Engineer: The starting design is a 68-residue minibinder against elongation factor P. How does it sit?

Target: MAIDTSQFRNGLKLEIDSQPFAITYFQHVKPGKGGAFVRTKLKNLLNGKTVDRTFRSGEKLKEADIEENSMQYLYQDATGRIFMDSQSFDQIPIGDDVLGRAVDFLLENMEVGVLFWKGSPVNIQLPNHIDARVTQSDPGVKGDTSSGATKPATLETGATLNVPLFIEEGDLIRVDTRNGEYSERVSK

Starting binder: QPPPGAFLSKENAQLFAALSRELGLSREERKFLYELMVRLAEEKAARGDRSPLDAERLIEALERYRRQ

Predicted structure:
């Protein structure tokens, strides 16, 4: 669908150079000389990076064919990791190339956002935090009382992260999925 | 914490997908089947039974639902 700069709003999805972007900031500028223009910050929906872009006022743009669906992670098989749409109950595989690091934080039955562009999944949005069991971690170093001391631990999801020395195998811990870091112990 | 509304095991999720495809279920029928399977799986789990759901019983329930 064609639109122009007068229709800009935060969250508007644009297709630029065959890539989907979302407007995160825009400012209409009317200089004393020269034509009016619009400064924007655009988030690339494929890689999450923000770029600055300026458009002439009135410039025609293509709205991106973007949908975000709530989906539930079910299981993994030879075709990939299988998700079910919460509204249609259709099941689809999503490959690790789309999931990227998110694979390290997927729990069975977890609800996630899935971004579709032109009908294909292109990105996944995890909850900011997950609670997962530690499946392997060595005992803490004896005599180490440093509050900054950490050790590696493996989660039931397969992820490895650094945790405080007091964390033991079997503990349920909260992890920030945005950076992959330990947040707190939920239960022993 | 476990997710709310106990979900289908891998075997039951595969069964759900197979029935949905083979019987050409509509969205409404898939919703019916999913909700039924979750309820039945929860009932089995409450008595310690982790075995997969019975496909023939699910098909019979779907056929009754379709005739309404």
């Amino acid at each position: 669908m064609a639109i122009d700069t007068s229709q800009f709003r935060n969250g508007l999805k644009l297709e630029i150079d065959s890539q989907p972007f979302a407007i995160t900031y825009f400012q209409h500028v009317k200089p004393g000389k020269g034509g009016a223009f619009v400064r924007t910050k655009l988030k690339n929906l494929l890689n999450g990076k923000t770029v600055d872009r300026t458009f002439r006022s009135g410039e025609k743009l293509k709205e991106a064919d973007i949908e975000e669906n709530s989906m539930q992670y079910l299981y993994q098989d030879a075709t990939g990791r299988i998700f079910m749409d919460s509204q249609s109950f259709d099941q689809i595989p999503i490959g690790d190339d789309v999931l990227g690091r998110a694979v390290d934080f997927l729990l069975e039955n977890m609800e996630v956002g899935v971004l579709f562009w032109k009908g294909s999944p292109v990105n996944i949005q995890l909850p900011n935090h997950i609670d997962a069991r530690v499946t392997q971690s060595d005992p803490g170093v004896k005599g180490d009382t440093s509050s900054g001391a950490t050790k590696p631990a493996t989660l039931e999801t397969g992820a490895t992260l650094n945790v405080p020395l007091f964390i033991e195998e079997g503990d349920l811990i909260r992890v920030d999925t945005r950076n992959g870091e330990y947040s707190e112990r939920v239960s022993k | 914490q476990p997710p709310p509304g106990a979900f289908l095991s891998k075997e039951n999720a595969q069964l759900f997908a197979a029935l949905s495809r083979e019987l050409g279920l509509s969205r409404e029928e898939r919703k019916f089947l999913y909700e039924l399977m979750v309820r039945l799986a929860e009932e089995k789990a409450a008595r310690g039974d982790r075995s997969p759901l019975d496909a023939e019983r699910l098909i019979e329930a779907l056929e009754r639902y379709r005739r309404q």

Analyst: All structures and binding effects here are computed, not measured. The binder lies against the target's strands and nearby loops. Helix 1 covers the target's Leu74 and Tyr75, while helix 2 meets Gln72, Met84 and the stretch from Ser88 to Asp90. Any residue numbered above 68 is the target's.

Engineer: Round one is F7K/Q14L. Phe7, in the opening loop, rests on Asn109, and Gln14, in helix 1, on Tyr75. What happens?

Analyst: Predicted affinity falls sharply, and no reliable binding pose emerges. Lysine replaces a ring with a charge and leucine removes a polar amide; either could be responsible.

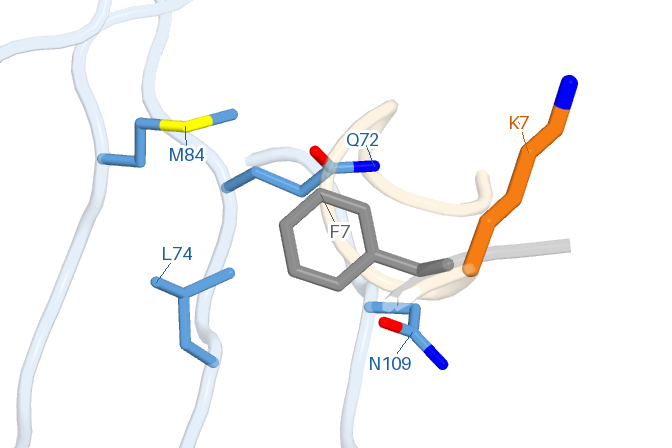
F7K overlaid on the earlier pose near Gln72, Leu74, Met84 and Asn109, with the old side chain gray, the new one orange and target residues blue. Each close-up shows one of several predicted models, with close polar atoms joined by dashes; the text goes by what most predictions agree on, which may be fewer bonds.

Engineer: What about R30Y/K31F in helix 2? Both residues touch Phe89, and Arg30 also forms a salt bridge with Asp90 and hydrogen-bonds to Ser88's backbone.

Analyst: Computed binding goes far down, leaving the pose uncertain. Two bulky rings may crowd Phe89, and tyrosine cannot supply the salt bridge.

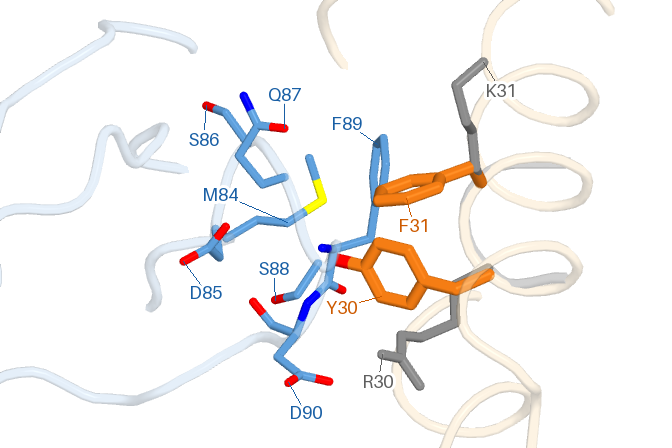
R30Y/K31F overlaid on the earlier pose beside Ser88, Phe89 and Asp90.

Engineer: F7Y/L8F/R30K changes Phe7 and Arg30 again, plus the loop's Leu8, which only grazes Asn109. How does it fare?

Analyst: Predicted affinity rises, making this the current lead. Tyr7 has no lasting contact, but Phe8 makes a backbone hydrogen bond to Asn109. Lys30 gives up the Ser88 bond while keeping Phe89 and the salt bridge. The loop may sit better, though no mutation can be credited alone.

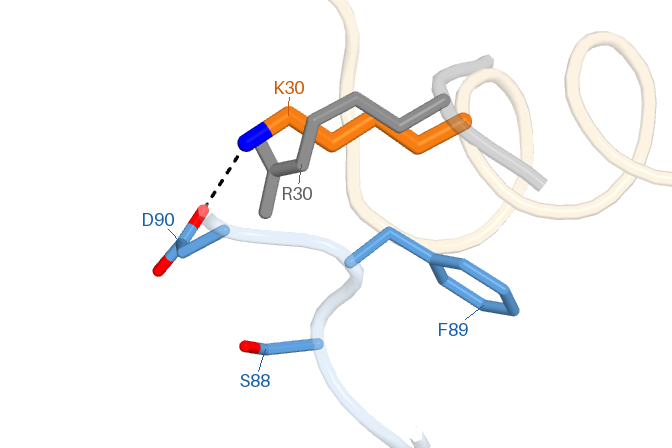
R30K beside Ser88, Phe89 and Asp90.

Engineer: Tyr34, in helix 2, hydrogen-bonds to Gln72 and lies against Met84 and Phe89. What does Y34M do?

Analyst: It is predicted to weaken binding greatly. Methionine still touches Met84 and Phe89 but loses the Gln72 bond, suggesting that hydrophobic contact alone is insufficient here.

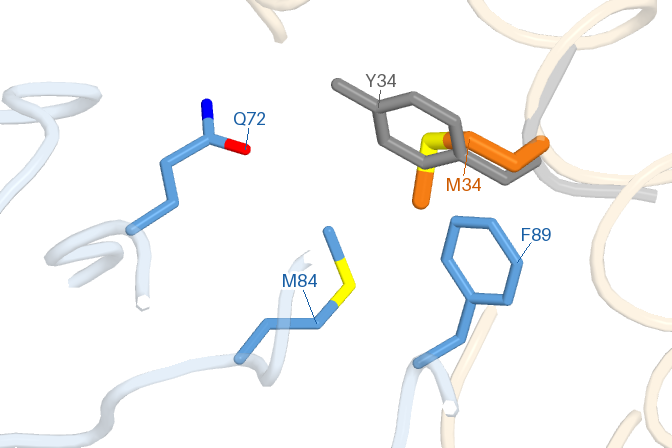
Y34M with Gln72, Met84 and Phe89.

Engineer: And F8H, where the lead's backbone bonds to Asn109?

Analyst: Computed binding is essentially unchanged, so Phe8 stays. His8 merely brushes Asn109, which suggests that this particular hydrogen bond is dispensable.

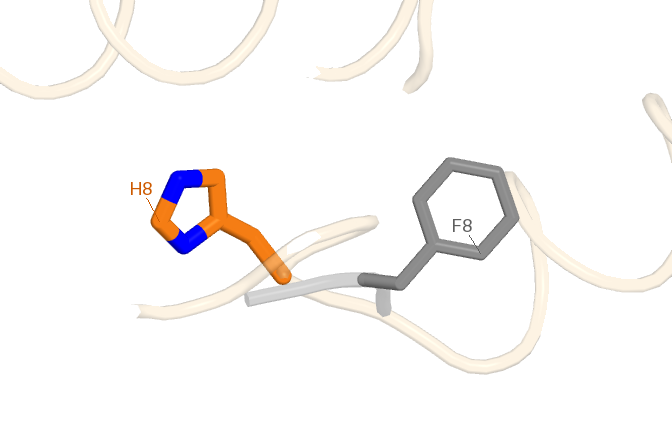
F8H with the old binder overlaid on the new pose and no target residue close enough to draw.

Engineer: Y34I puts a branched side chain in place of the tyrosine that bonds to Gln72 and touches Met84 and Phe89. What follows?

Analyst: Predicted affinity falls. Like methionine, isoleucine keeps both hydrophobic partners but has no hydroxyl for Gln72, the likely shared cost.

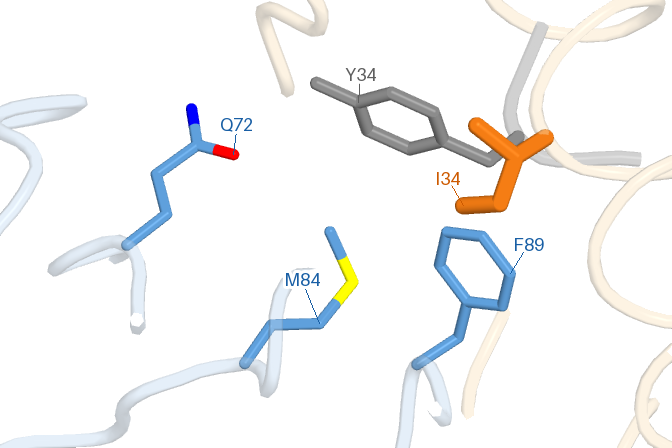
Y34I with Gln72, Met84 and Phe89.

Engineer: Next is Q1A/A13V/R27M. Gln1, at the tip, has no regular partner. Ala13, in helix 1, nestles against Leu74 and Tyr75, its backbone bonded to Gln91. Arg27, in helix 2, touches Ser88 and now hydrogen-bonds to Gln87.

Analyst: This is expected to hurt binding badly, and no dependable pose is found. Branched valine suits helices poorly and may crowd the contact, while methionine cannot replace arginine's hydrogen bonds.

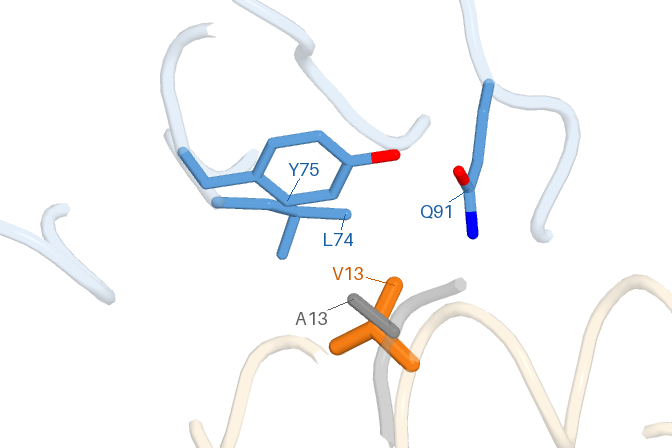
A13V beside Leu74, Tyr75 and Gln91.

Engineer: How about Q14Y/F16M/R27Q? Gln14 touches Tyr75, Phe16 in helix 1 touches Met84 and Phe89, and Arg27 holds Gln87 and Ser88.

Analyst: Computed binding goes down. Tyr14 still meets Tyr75, but Met16 keeps only Met84 and Gln27 only Ser88. The lost Phe89 and Gln87 contacts are both plausible causes.

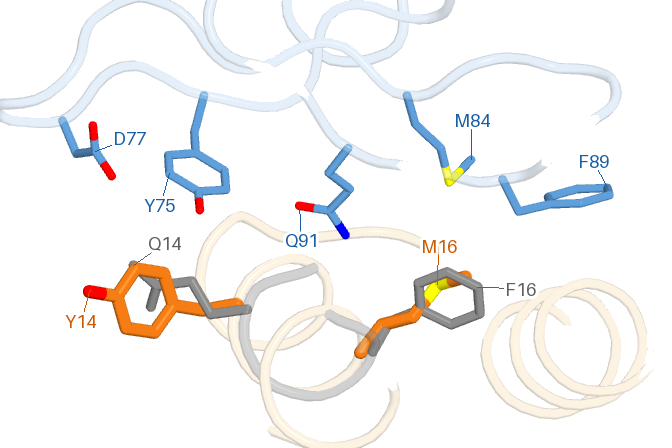
F16M and Q14Y near Tyr75, Met84, Phe89 and Gln91.

Engineer: Y7W/A13L/R27Y alters the unengaged Tyr7, Ala13 against Leu74 and Tyr75, and Arg27 beside Gln87. What is the prediction?

Analyst: Predicted affinity falls steeply, with no trustworthy pose. As in round seven, position 13 grows while Arg27 disappears, so their effects cannot be separated.

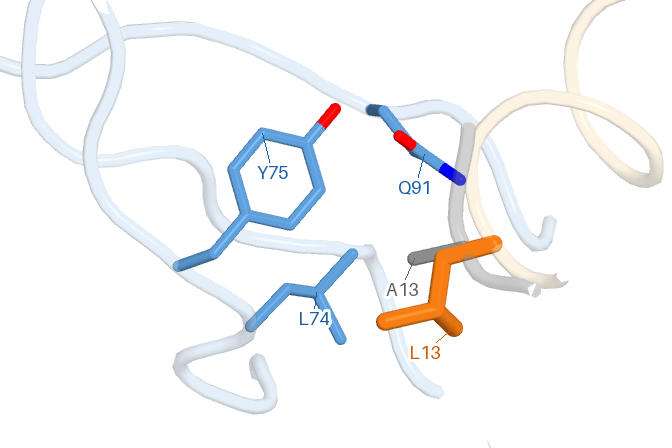
A13L beside Leu74, Tyr75 and Gln91.

Engineer: A6L/R27H pairs a loop alanine that skims Asn109 with that same arginine bonded to Gln87. Where does it land?

Analyst: It is predicted to weaken binding. Leu6 gains a backbone hydrogen bond to Asn109, but His27 leaves Gln87 and Ser88 for Phe89. Arginine's long polar reach may be worth more than the new bond.

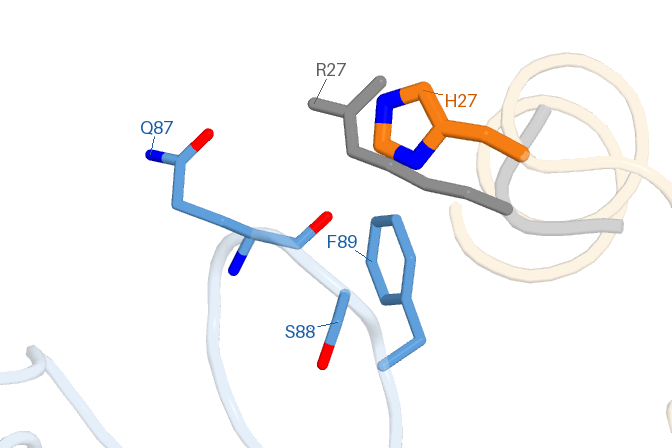
R27H near Gln87, Ser88 and Phe89.

Engineer: R21E reverses a charge in helix 1, at a residue with no stable target contact. Any effect?

Analyst: Computed binding goes up, and R21E joins the lead. Glu21 has no stable contact either, so contacts don't explain it. Longer-range electrostatics or a steadier helix might.

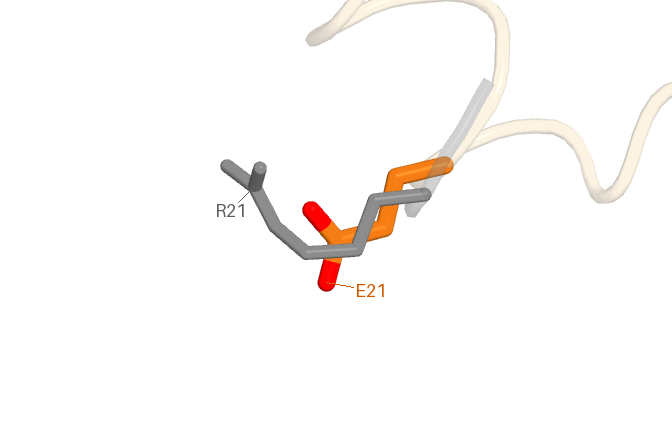
R21E, with no target residue close enough to draw.

Engineer: Then Q1L/P4Y/A17G. In the loop, Gln1 now grazes Asp131 and Pro4 grazes Asn109. Ala17, in helix 1, just reaches Gln91.

Analyst: The combination is expected to hurt binding. Leu1 and Tyr4 make no lasting contact and Gly17 stays marginal, although Lys10 gains a hydrogen bond to Gln76's backbone. Removing proline and adding glycine may leave the binder too flexible.

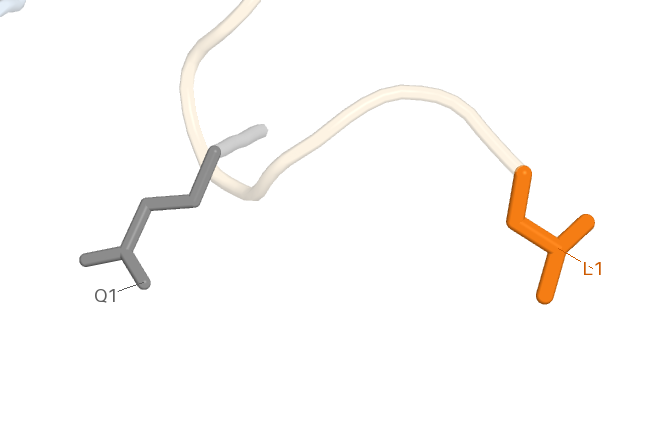
Q1L with the old binder overlaid on the new pose and no target residue close enough to draw.

Engineer: What of F8R/Q14E/V38Q? Phe8 here lightly touches Gln72, Leu74 and Asn109, Gln14 rests on Tyr75, and Val38 in helix 2 has no regular partner.

Analyst: Predicted affinity falls a long way. Arg8 loses touch with the target, Glu14 hardly reaches Tyr75, and Gln38 adds no contact. Charges may be unwelcome near the Leu74 and Tyr75 patch.

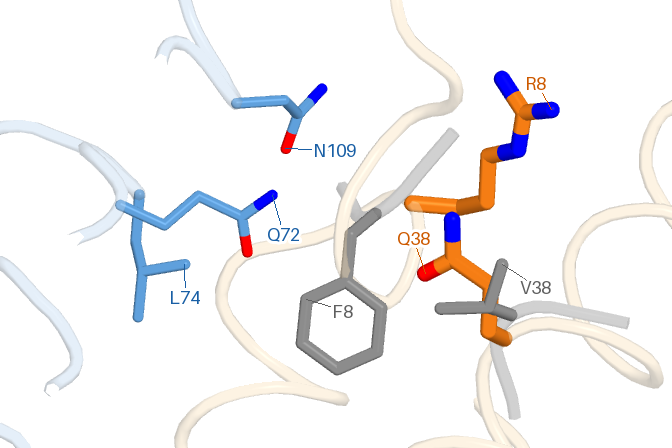
F8R and V38Q near Gln72, Leu74 and Asn109.

Engineer: F16H/L53T changes the ring lying on Met84 and Phe89, along with a loop leucine that doesn't engage the target. What comes of it?

Analyst: The pair is predicted to strengthen binding and is carried forward. His16 only brushes Phe89 and Gln91, and Thr53 makes no steady contact, but Phe8 now settles against Leu74. A smaller ring may allow a better fit, though threonine could also contribute.

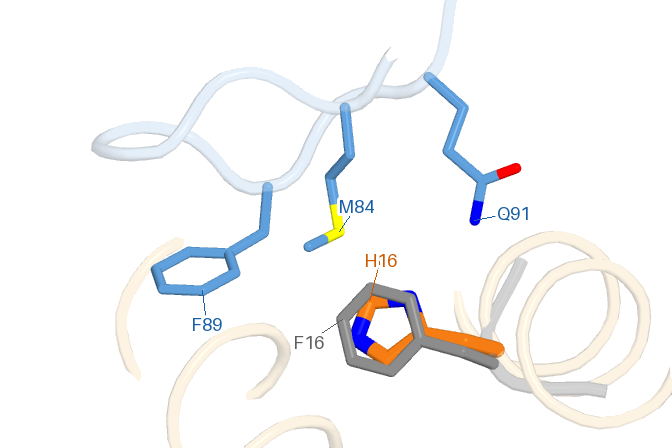
F16H near Met84, Phe89 and Gln91.

Engineer: Consider F8A/H16D/K30I. Phe8 meets Leu74 and Asn109, His16 skims Phe89 and Gln91, and Lys30 touches Phe89 and pairs with Asp90.

Analyst: Computed binding goes down heavily, and the pose becomes unreliable. Alanine lacks the ring, isoleucine cannot form the salt bridge, and aspartate adds negative charge near Asp90's part of the surface. Any of these could matter.

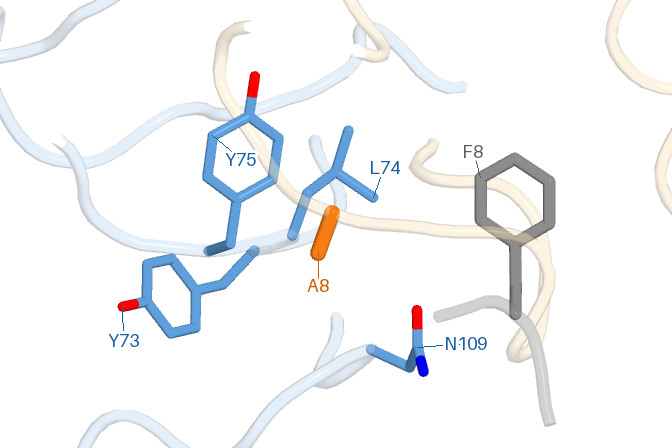
F8A overlaid on the earlier pose near Leu74, Tyr75 and Asn109.

Engineer: What does A13Y do alone, where alanine touches Leu74 and Tyr75 and bonds through its backbone to Gln91?

Analyst: Predicted affinity falls. Tyr13 keeps those contacts and adds hydrogen bonds to Gln72 and Asn109. However, Phe8 loses Leu74 and Asn109, and Tyr34 loses Gln72. The large ring seems to gain partners by displacing other binder residues.

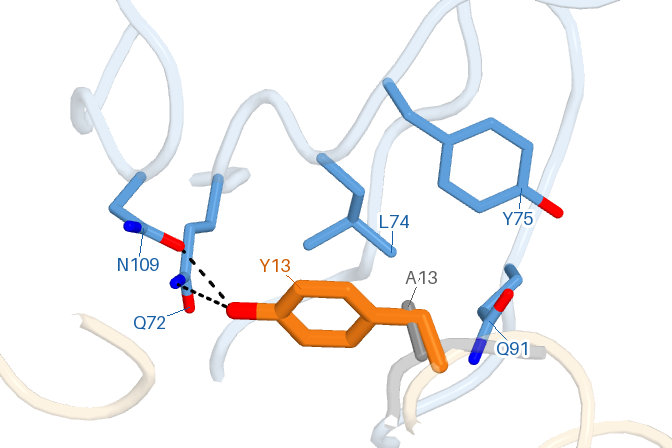
A13Y among Gln72, Leu74, Tyr75, Gln91 and Asn109.

Engineer: And Y34S, putting a small hydroxyl side chain where tyrosine meets Gln72, Met84 and Phe89?

Analyst: That is expected to hurt binding. Ser34 retains only Phe89, while Phe8 picks up Met84. Serine is probably too short to reach Gln72. Every replacement here loses that bond, though contacts don't explain why methionine fares worst.

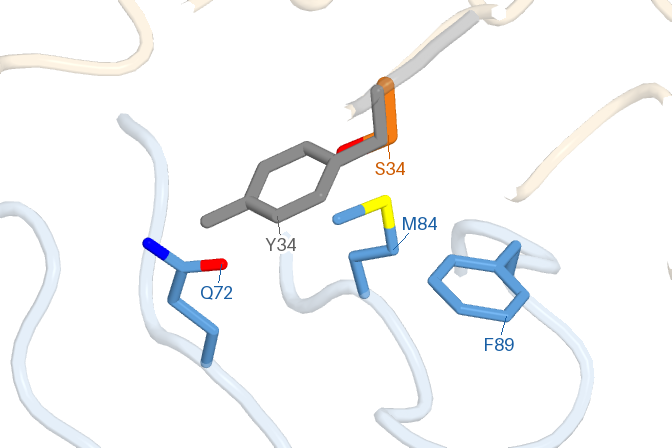
Y34S with Gln72, Met84 and Phe89.

Engineer: Which design is best overall?

Analyst: The lead from round fourteen, carrying F7Y/L8F/F16H/R21E/R30K/L53T. Its predicted binding is far stronger than the starting design's, and its interface is modelled with confidence.

Final binder: QPPPGAYFSKENAQLHAALSEELGLSREEKKFLYELMVRLAEEKAARGDRSPTDAERLIEALERYRRQ

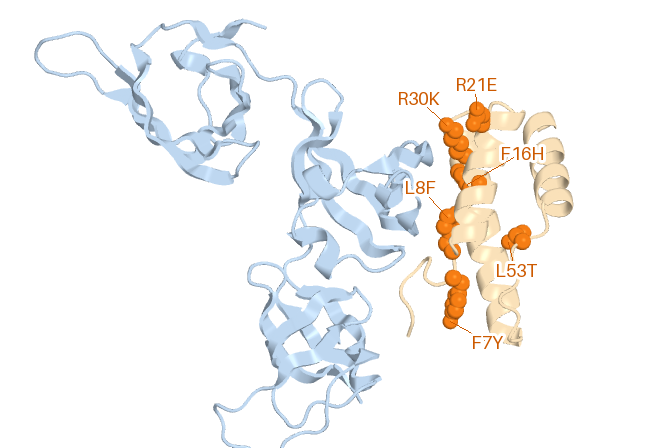
The final complex, with the target pale blue, the binder pale orange and side chains that differ from the start as orange spheres.

Engineer: So what does this target want from a binder?

Analyst: The predictions most clearly favor tyrosine at binder position 34, long enough to hydrogen-bond to Gln72 while covering Met84 and Phe89. They also favor a small Ala13 against Leu74 and Tyr75, flanked by Lys10 and Gln14 on Tyr75. A ring suits position 8, with phenylalanine reaching Leu74 and histidine tolerated in an earlier lead. The backbones of Gly5 and Phe8 hold Asn109.

On less isolated evidence, they favor a positive charge at 30 for Asp90, Arg27 beside Ser88, Lys31 on Phe89 and histidine at 16. Glu21 is predicted to help without steady contact.

They argue against replacing Tyr34 or enlarging Ala13 and, more tentatively, against charges at 8 and 14 or giving up the salt bridge. A new hydrogen bond is a poor bargain when it displaces existing contacts.